Student: Which surface of the target does this nanobody cover?

Tutor: The target is barstar, the barnase inhibitor, from Pseudonocardiaceae. The nanobody covers a helix near its N-terminus, a strand near its C-terminus and part of a second helix. The structures and effects here are all computed, with each verdict resting on the score of a predicted interface and not on a measurement.

Student: Here are the sequences, numbered sequentially along each chain and not by an antibody scheme.

Target: MPADDQVDAVVDEVKARGAFPHVLDGSQVRDKVGALEAISAALSFPDYFGGNLDALYDCLRDLSWLQAGEHVLIWVGAEGLRAADPKAFSAIEGTLRDACEAANVARPLSVVFTD

Starting binder: EVQLVESGGGVVQPGGSLRLSCAASGFTISLQAMYWYRQAAGIERELIASILSDGSKKYVDSVKGRFTISRDNSENTMYLQMNSLRAEDTGLYYCARLDSNSTRIIYLLIYWGQGTLVTVSS

Computed backbone of the complex, before any changes:
């Protein structure tokens, strides 16, 4: 793997298109609780975040604490969670997909999974 | 079918110059971020230059001022002009494209060429 790895390349292009990158270091994420905490940290969820999938969906559709414009969650090393807890990965991926597909005109969300 | 073909590598003395080419097919380079990587023996492949979708360019510190990335949209070809070459620039040079389609959920794919060898030796 290059020293300036895929993450830097993705971050640079996200910025170039005028969007806001949010890097999630997935290297230590092994279960649902860890994943929810990592997503919350990456996207600066407010203190009222309830730490469950419904709360995740609601926060992902809101994003009002972030700057207006497109936000991109860049999940590095997502295979770690998929291998350790495939049911948790599937549930979180589904929630991310549903939230991204929900209309949010002011703060559209995209998710990039990378190694 | 997305393909990238690097060419222009060769043997050159220190202080010399080379121009690498990356011919793209299966997509239009003007709409994509494009990258040059290099891999020296015993070292991980490293990103050295980027030309982004908005036309902005970035370089790693070790090549700034010596290397220039560019593209010719009419030829669908990206270039790396390498000047003031040093022994440590010896390696296999790759062009790359990251697939970042317009969907909201993206599983990152990297398209690589086969590489072109640059040898800087006296």

How do they fit together?

Tutor: The binder's CDR3, from R104 to L108, pairs backbone to backbone with the target strand at V111 and F113. CDR1 and CDR2 face the first helix, around target A9, D12, E13 and A16. Each candidate is compared with the working design, meaning the best so far, beginning with this one.

Student: What does Q to V at position 32, in the binder's CDR1, do?

Tutor: It is predicted to destabilize the complex. Q32 has no lasting contact with the target, yet with valine the binder cannot be placed confidently. A branched side chain might alter the loop's shape, but the contacts offer no explanation. Q32 stays.

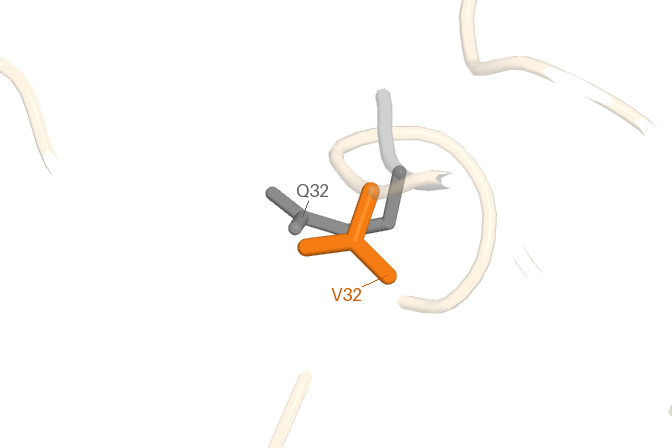
Q to V at binder position 32, with no target residue near enough to draw; close-ups show the old side chain in gray, the new in orange and target residues in blue. Dashes in these pictures mark polar contacts in a single prediction; the text goes by what most predictions agree on, which may be fewer bonds.

Student: And Y to F at position 35, also in CDR1?

Tutor: The score is essentially unchanged. Tyrosine rests against target A9 and hydrogen bonds to its backbone. Phenylalanine keeps the packing but lacks the hydroxyl for the bond, and binder L98 also loses touch with A9. That bond seems to contribute little, though the working design keeps Y35.

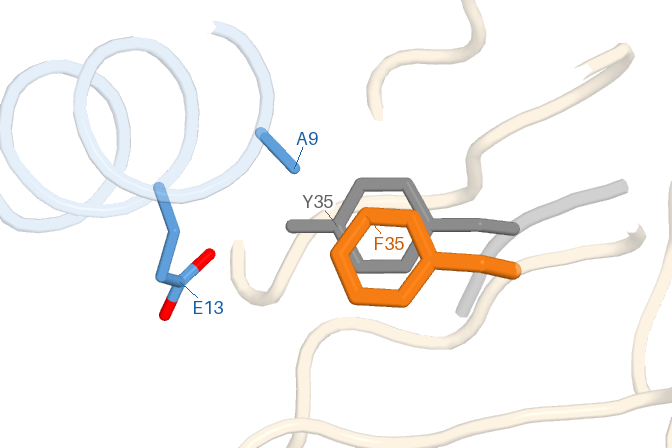
Y to F at binder position 35, with target A9 and E13.

Student: What about S to T at position 100, in CDR3?

Tutor: This candidate is superior by the score. Serine makes no consistent contact, whereas threonine packs against target V10 and its backbone hydrogen bonds to target R17. Binder L52 also gains contact with target E13, while binder L98 leaves target A9. The added methyl group probably suits the nonpolar valine and helps seat the loop. T100 is carried forward.

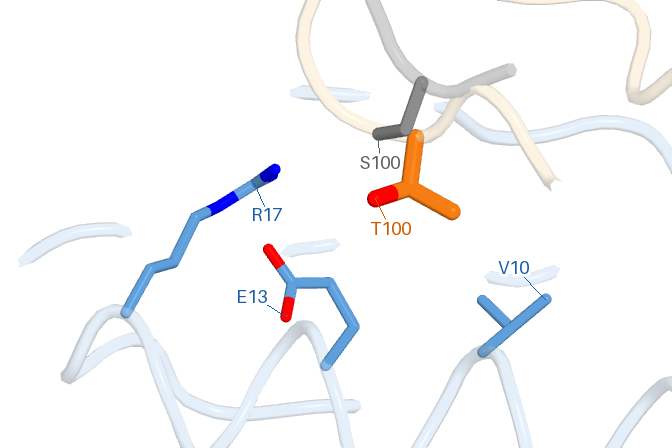
S to T at binder position 100, with target V10, E13 and R17.

Student: How does L to R at position 109, further along CDR3, fare?

Tutor: It is predicted to stabilize the complex, and R109 joins the working design. Neither side chain holds a contact with the target, and binder L52 loses its contact with target E13, so the interface does not explain the gain. A positive charge might favor this acidic target from a distance, but that is conjecture.

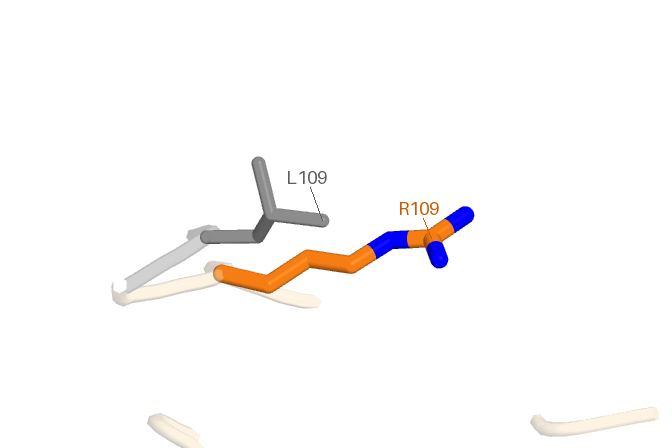
L to R at binder position 109, with no target residue near enough to draw.

Student: What happens with N to S at position 101, in the same loop?

Tutor: Predicted stability stays about level. Asparagine only grazes target E13 and R17, and serine grazes R17 alone. Binder S102 gains a backbone hydrogen bond to target S110, without evident benefit. N101 remains.

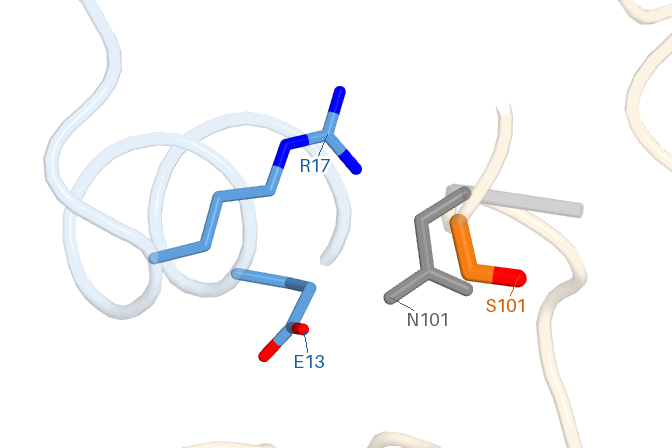
N to S at binder position 101, with target E13 and R17.

Student: In CDR2, what comes of L to K at position 52?

Tutor: The candidate is far inferior by the score. Leucine lies against target D12 and A16, and with lysine no reliable arrangement of the complex emerges. Nearby acidic residues might make lysine look attractive, but this spot seems to need nonpolar packing against the helix. L52 is kept.

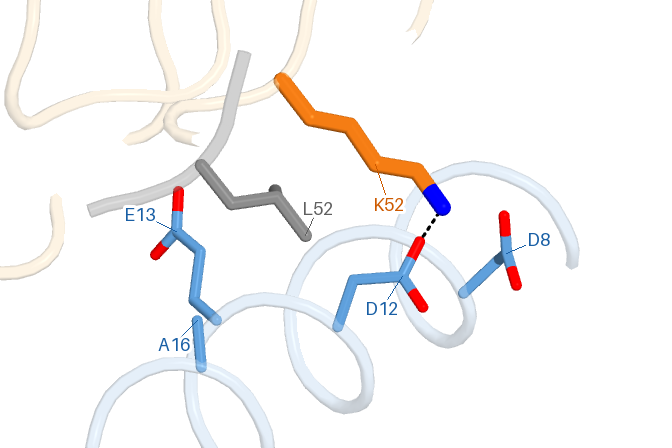
L to K at binder position 52, with target D8, D12, E13 and A16.

Student: And next door, S to R at position 53?

Tutor: That substitution is predicted to destabilize the complex greatly. Serine hydrogen bonds to target E13 through both backbone and side chain, while the arginine candidate has no well-defined placement. Arginine can pair with glutamate in principle, but its long, charged side chain probably cannot reproduce this close fit. Serine stays.

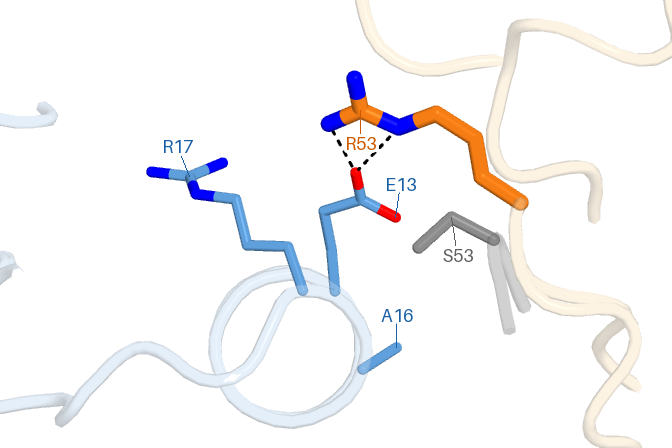
S to R at binder position 53, with target E13, A16 and R17.

Student: What of D to F at position 54, still in CDR2?

Tutor: By the score it is much inferior, so it is dropped. Aspartate sits against target A16, and with phenylalanine the docking becomes uncertain. The ring may be too bulky, or the loop may depend on aspartate's charge or shape.

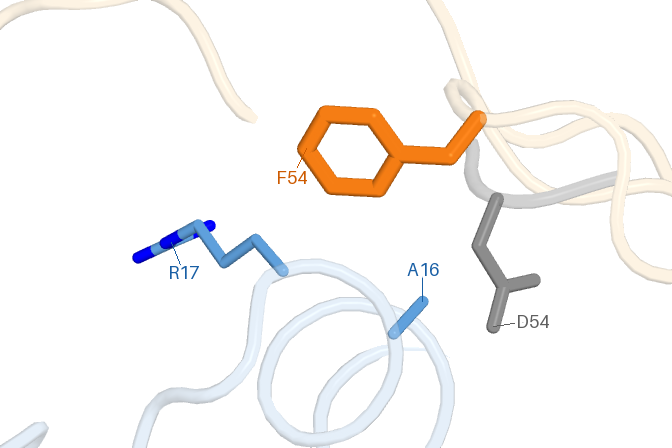
D to F at binder position 54, with target A16 and R17.

Student: Back in CDR3, how does L to M at position 108 compare?

Tutor: It is inferior by the score. Both residues touch target Q6, V10 and T114 and pair with the backbone of target F113, so the contacts do not separate them. Branched leucine may fill the space between helix and strand better than flexible methionine. L108 is retained.

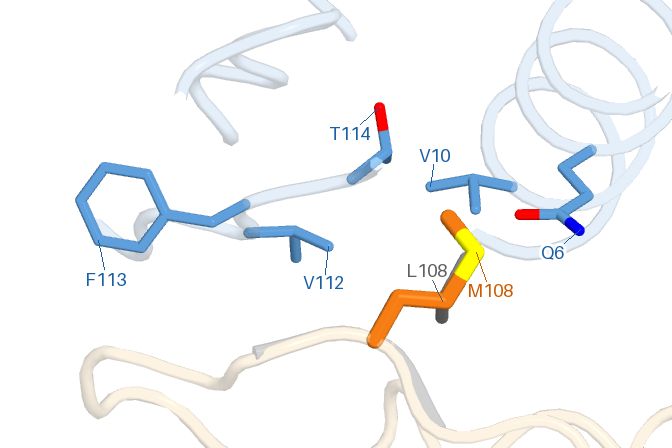
L to M at binder position 108, with target Q6, V10, V112, F113 and T114.

Student: What follows from A to K at position 33, in CDR1?

Tutor: A large destabilization is predicted. Alanine's methyl group rests on target E13, and with lysine there is no trustworthy model of the complex. Where so short a side chain already reaches the target, lysine probably has no room, whatever its charge. A33 stays.

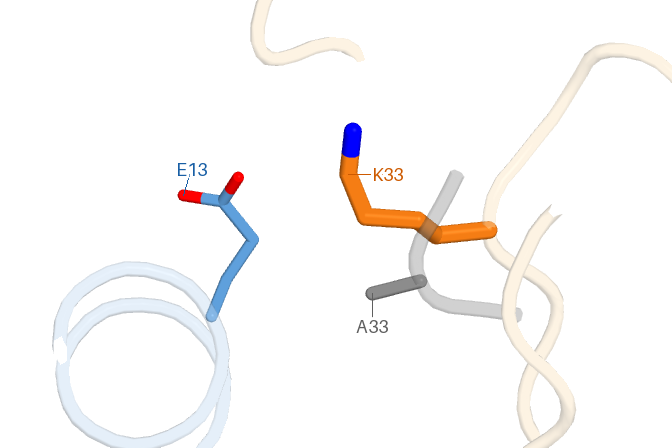
A to K at binder position 33, with target E13.

Student: And T to A at position 100, in CDR3?

Tutor: This is predicted to destabilize the complex. Alanine loses both the packing against target V10 and the backbone hydrogen bond to target R17. Like serine, it seems too small to hold this part of the loop against the helix. The working design keeps threonine.

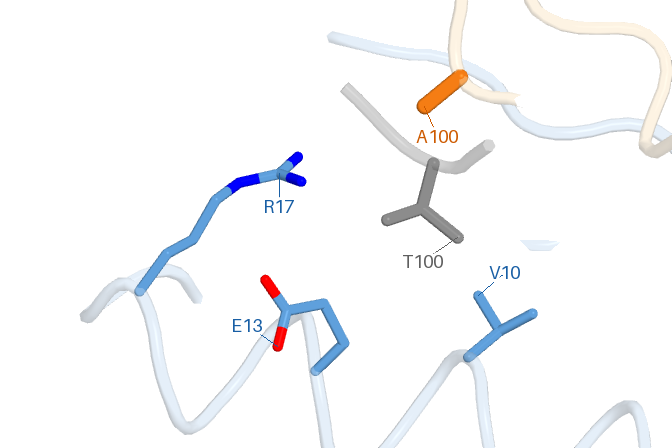
T to A at binder position 100, with target V10, E13 and R17.

Student: How about S to Y at position 53, in CDR2?

Tutor: The candidate scores as inferior and is set aside. Tyrosine gives up serine's hydrogen bonds to target E13 and leans on target A16, which binder D54 no longer touches. Binder Y35 picks up packing and a hydrogen bond with target E13, and binder L98 regains target A9, but these apparently do not repay the loss.

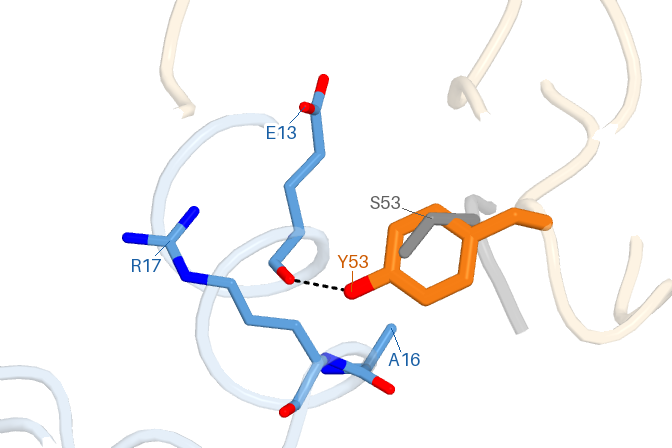
S to Y at binder position 53, with target E13, A16 and R17.

Student: What does T to G at position 103, in CDR3, do?

Tutor: It is predicted to stabilize the complex, and G103 enters the working design. Neither residue steadily touches the target, but binder T100 gains a side-chain hydrogen bond to target R17. In the binder framework, E44 loses target P2, and L47 loses its packing and backbone hydrogen bond with target D5. Glycine allows backbone angles that threonine resists, which may ease the turn leading into the paired strand.

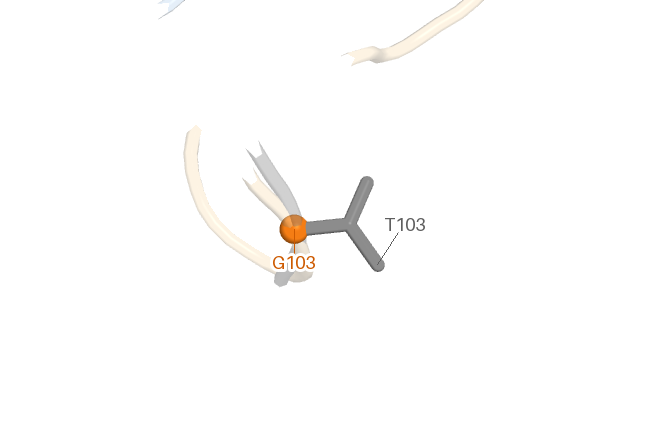
T to G at binder position 103, with no target residue near enough to draw.

Student: And L to D at position 108?

Tutor: That is far inferior by the score. In the working design, leucine packs against target Q6, V10, V112 and T114. Aspartate keeps the backbone pairing with target F113 and adds a hydrogen bond to Q6, but loses both valines, although binder I106 now reaches V112. Putting a charge on this nonpolar patch probably costs much more than the new bond returns. Leucine stays.

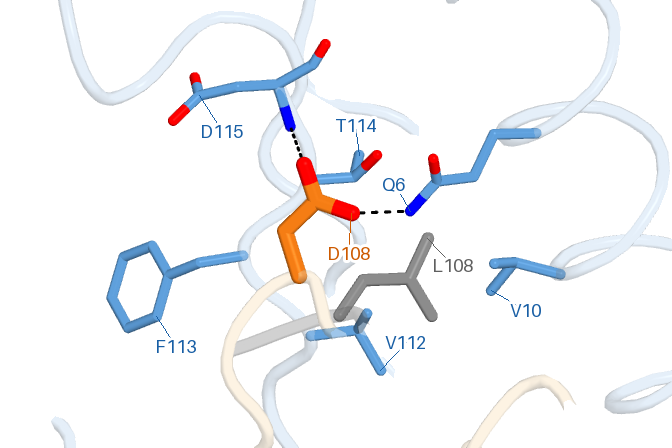
L to D at binder position 108, with target Q6, V10, V112, F113, T114 and D115.

Student: What is the result of D to S at position 54, in CDR2?

Tutor: Serine is predicted to destabilize the complex. It touches target A16 just as aspartate does, so the contacts leave this unexplained. Since small serine and large phenylalanine both fall short, bulk cannot be the whole story. Aspartate, which is kept, may shape the turn or complement nearby target R17.

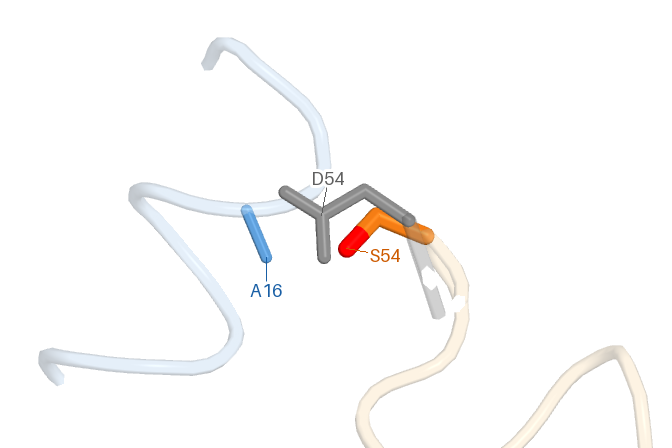
D to S at binder position 54, with target A16.

Student: How does I to L at position 110, in CDR3, turn out?

Tutor: The two are about equal by the score. Isoleucine contacts target M1 and Q6, while leucine reaches only M1, suggesting that touching Q6 from here matters little. I110 remains.

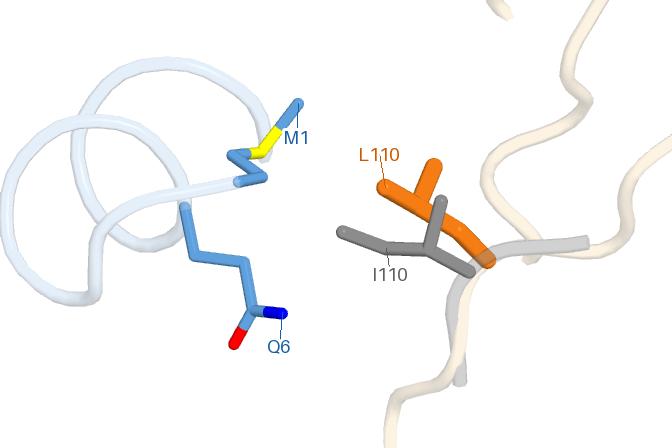
I to L at binder position 110, with target M1 and Q6.

Student: What about S to Y at position 53 on the present working design?

Tutor: This time it is neither superior nor inferior. Tyrosine lacks serine's backbone bond, but its side chain hydrogen bonds to target E13 and packs against E13, A16 and R17. Binder Y35 and T100 also gain hydrogen bonds to E13, while binder D54 again loses A16. The two tyrosine candidates differ only at position 103, so a change in CDR3 appears to affect what CDR2 tolerates. With nothing gained, S53 stays.

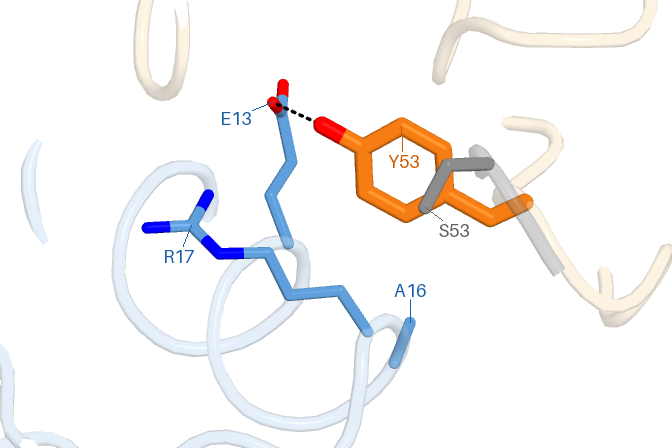
S to Y at binder position 53, with target E13, A16 and R17.

Student: And T to M at position 100?

Tutor: It leaves predicted stability much the same. Methionine loses threonine's side-chain hydrogen bond to target R17, but keeps the backbone bond and the packing against target V10, and also touches target E13. Elsewhere, binder I106 meets target V112 and binder Y107 hydrogen bonds to target R97. Threonine and methionine both reach V10 while serine and alanine do not, so nonpolar reach seems more important than a hydroxyl. T100 is retained.

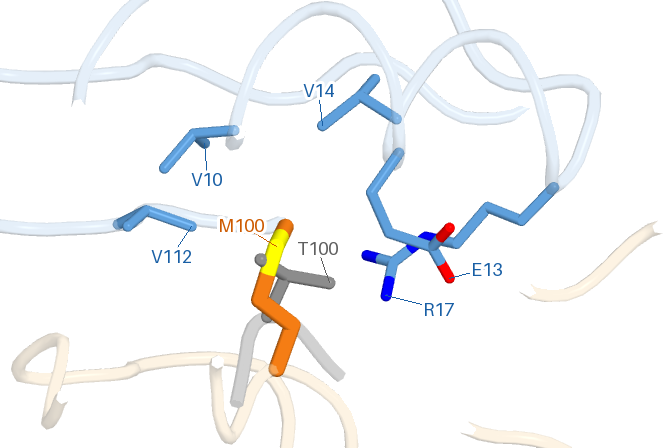
T to M at binder position 100, with target V10, E13, V14, R17 and V112.

Student: What does Q to K at position 32, in CDR1, change?

Tutor: The score hardly moves, and Q32 stays. Glutamine now brushes target E13, whereas lysine makes no persistent contact. The framework contacts of binder E44 with target P2 and binder L47 with target D5 return, with no apparent advantage. Lysine being tolerated where valine is not hints that shape matters here more than charge.

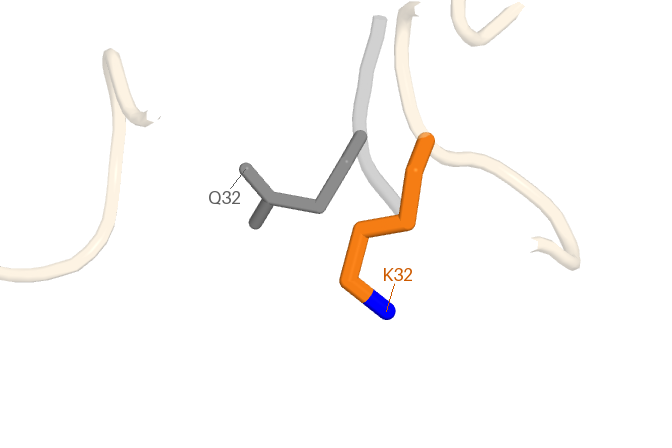
Q to K at binder position 32, with no target residue near enough to draw.

Student: Which design comes out best overall?

Tutor: The one carrying S to T at position 100, T to G at position 103 and L to R at position 109, all in CDR3. It is far superior to the start by the score, and its interface is predicted with moderate confidence.

Final binder: EVQLVESGGGVVQPGGSLRLSCAASGFTISLQAMYWYRQAAGIERELIASILSDGSKKYVDSVKGRFTISRDNSENTMYLQMNSLRAEDTGLYYCARLDTNSGRIIYLRIYWGQGTLVTVSS

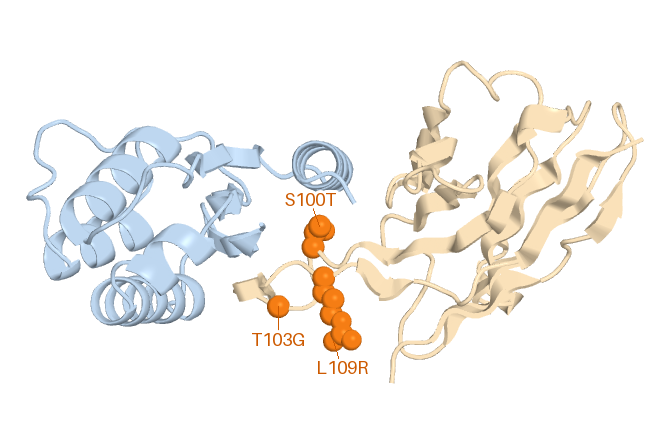
The whole final complex, with the target in pale blue, the binder in pale orange and the side chains that differ from the start as orange spheres.

Student: So what does this target want from a binder?

Tutor: Along the target strand, the predictions favor a CDR3 paired with V111 and F113. Binder R104 forms a salt bridge with target E70, binder I105 nestles among target L96, R97, C100, V111 and F113, and binder Y107 hydrogen bonds to target E93. No candidate varies those three, so their importance is inferred from contacts alone. Binder position 108 favors leucine against the target's valines, and position 100 a side chain that reaches target V10, such as threonine or methionine. Glycine at 103 and arginine at 109 are favored without steady contacts of their own.

Against the first helix, the predictions favor a close fit: a small alanine at binder position 33, a nonpolar leucine at 52, a serine at 53 to hydrogen bond with target E13, and aspartate at 54. Tyrosine at 53 breaks even only alongside G103. The choices they most disfavor are a negative charge at 108, phenylalanine at 54, and long, positively charged side chains at 33, 52 or 53, however inviting the acidic helix looks.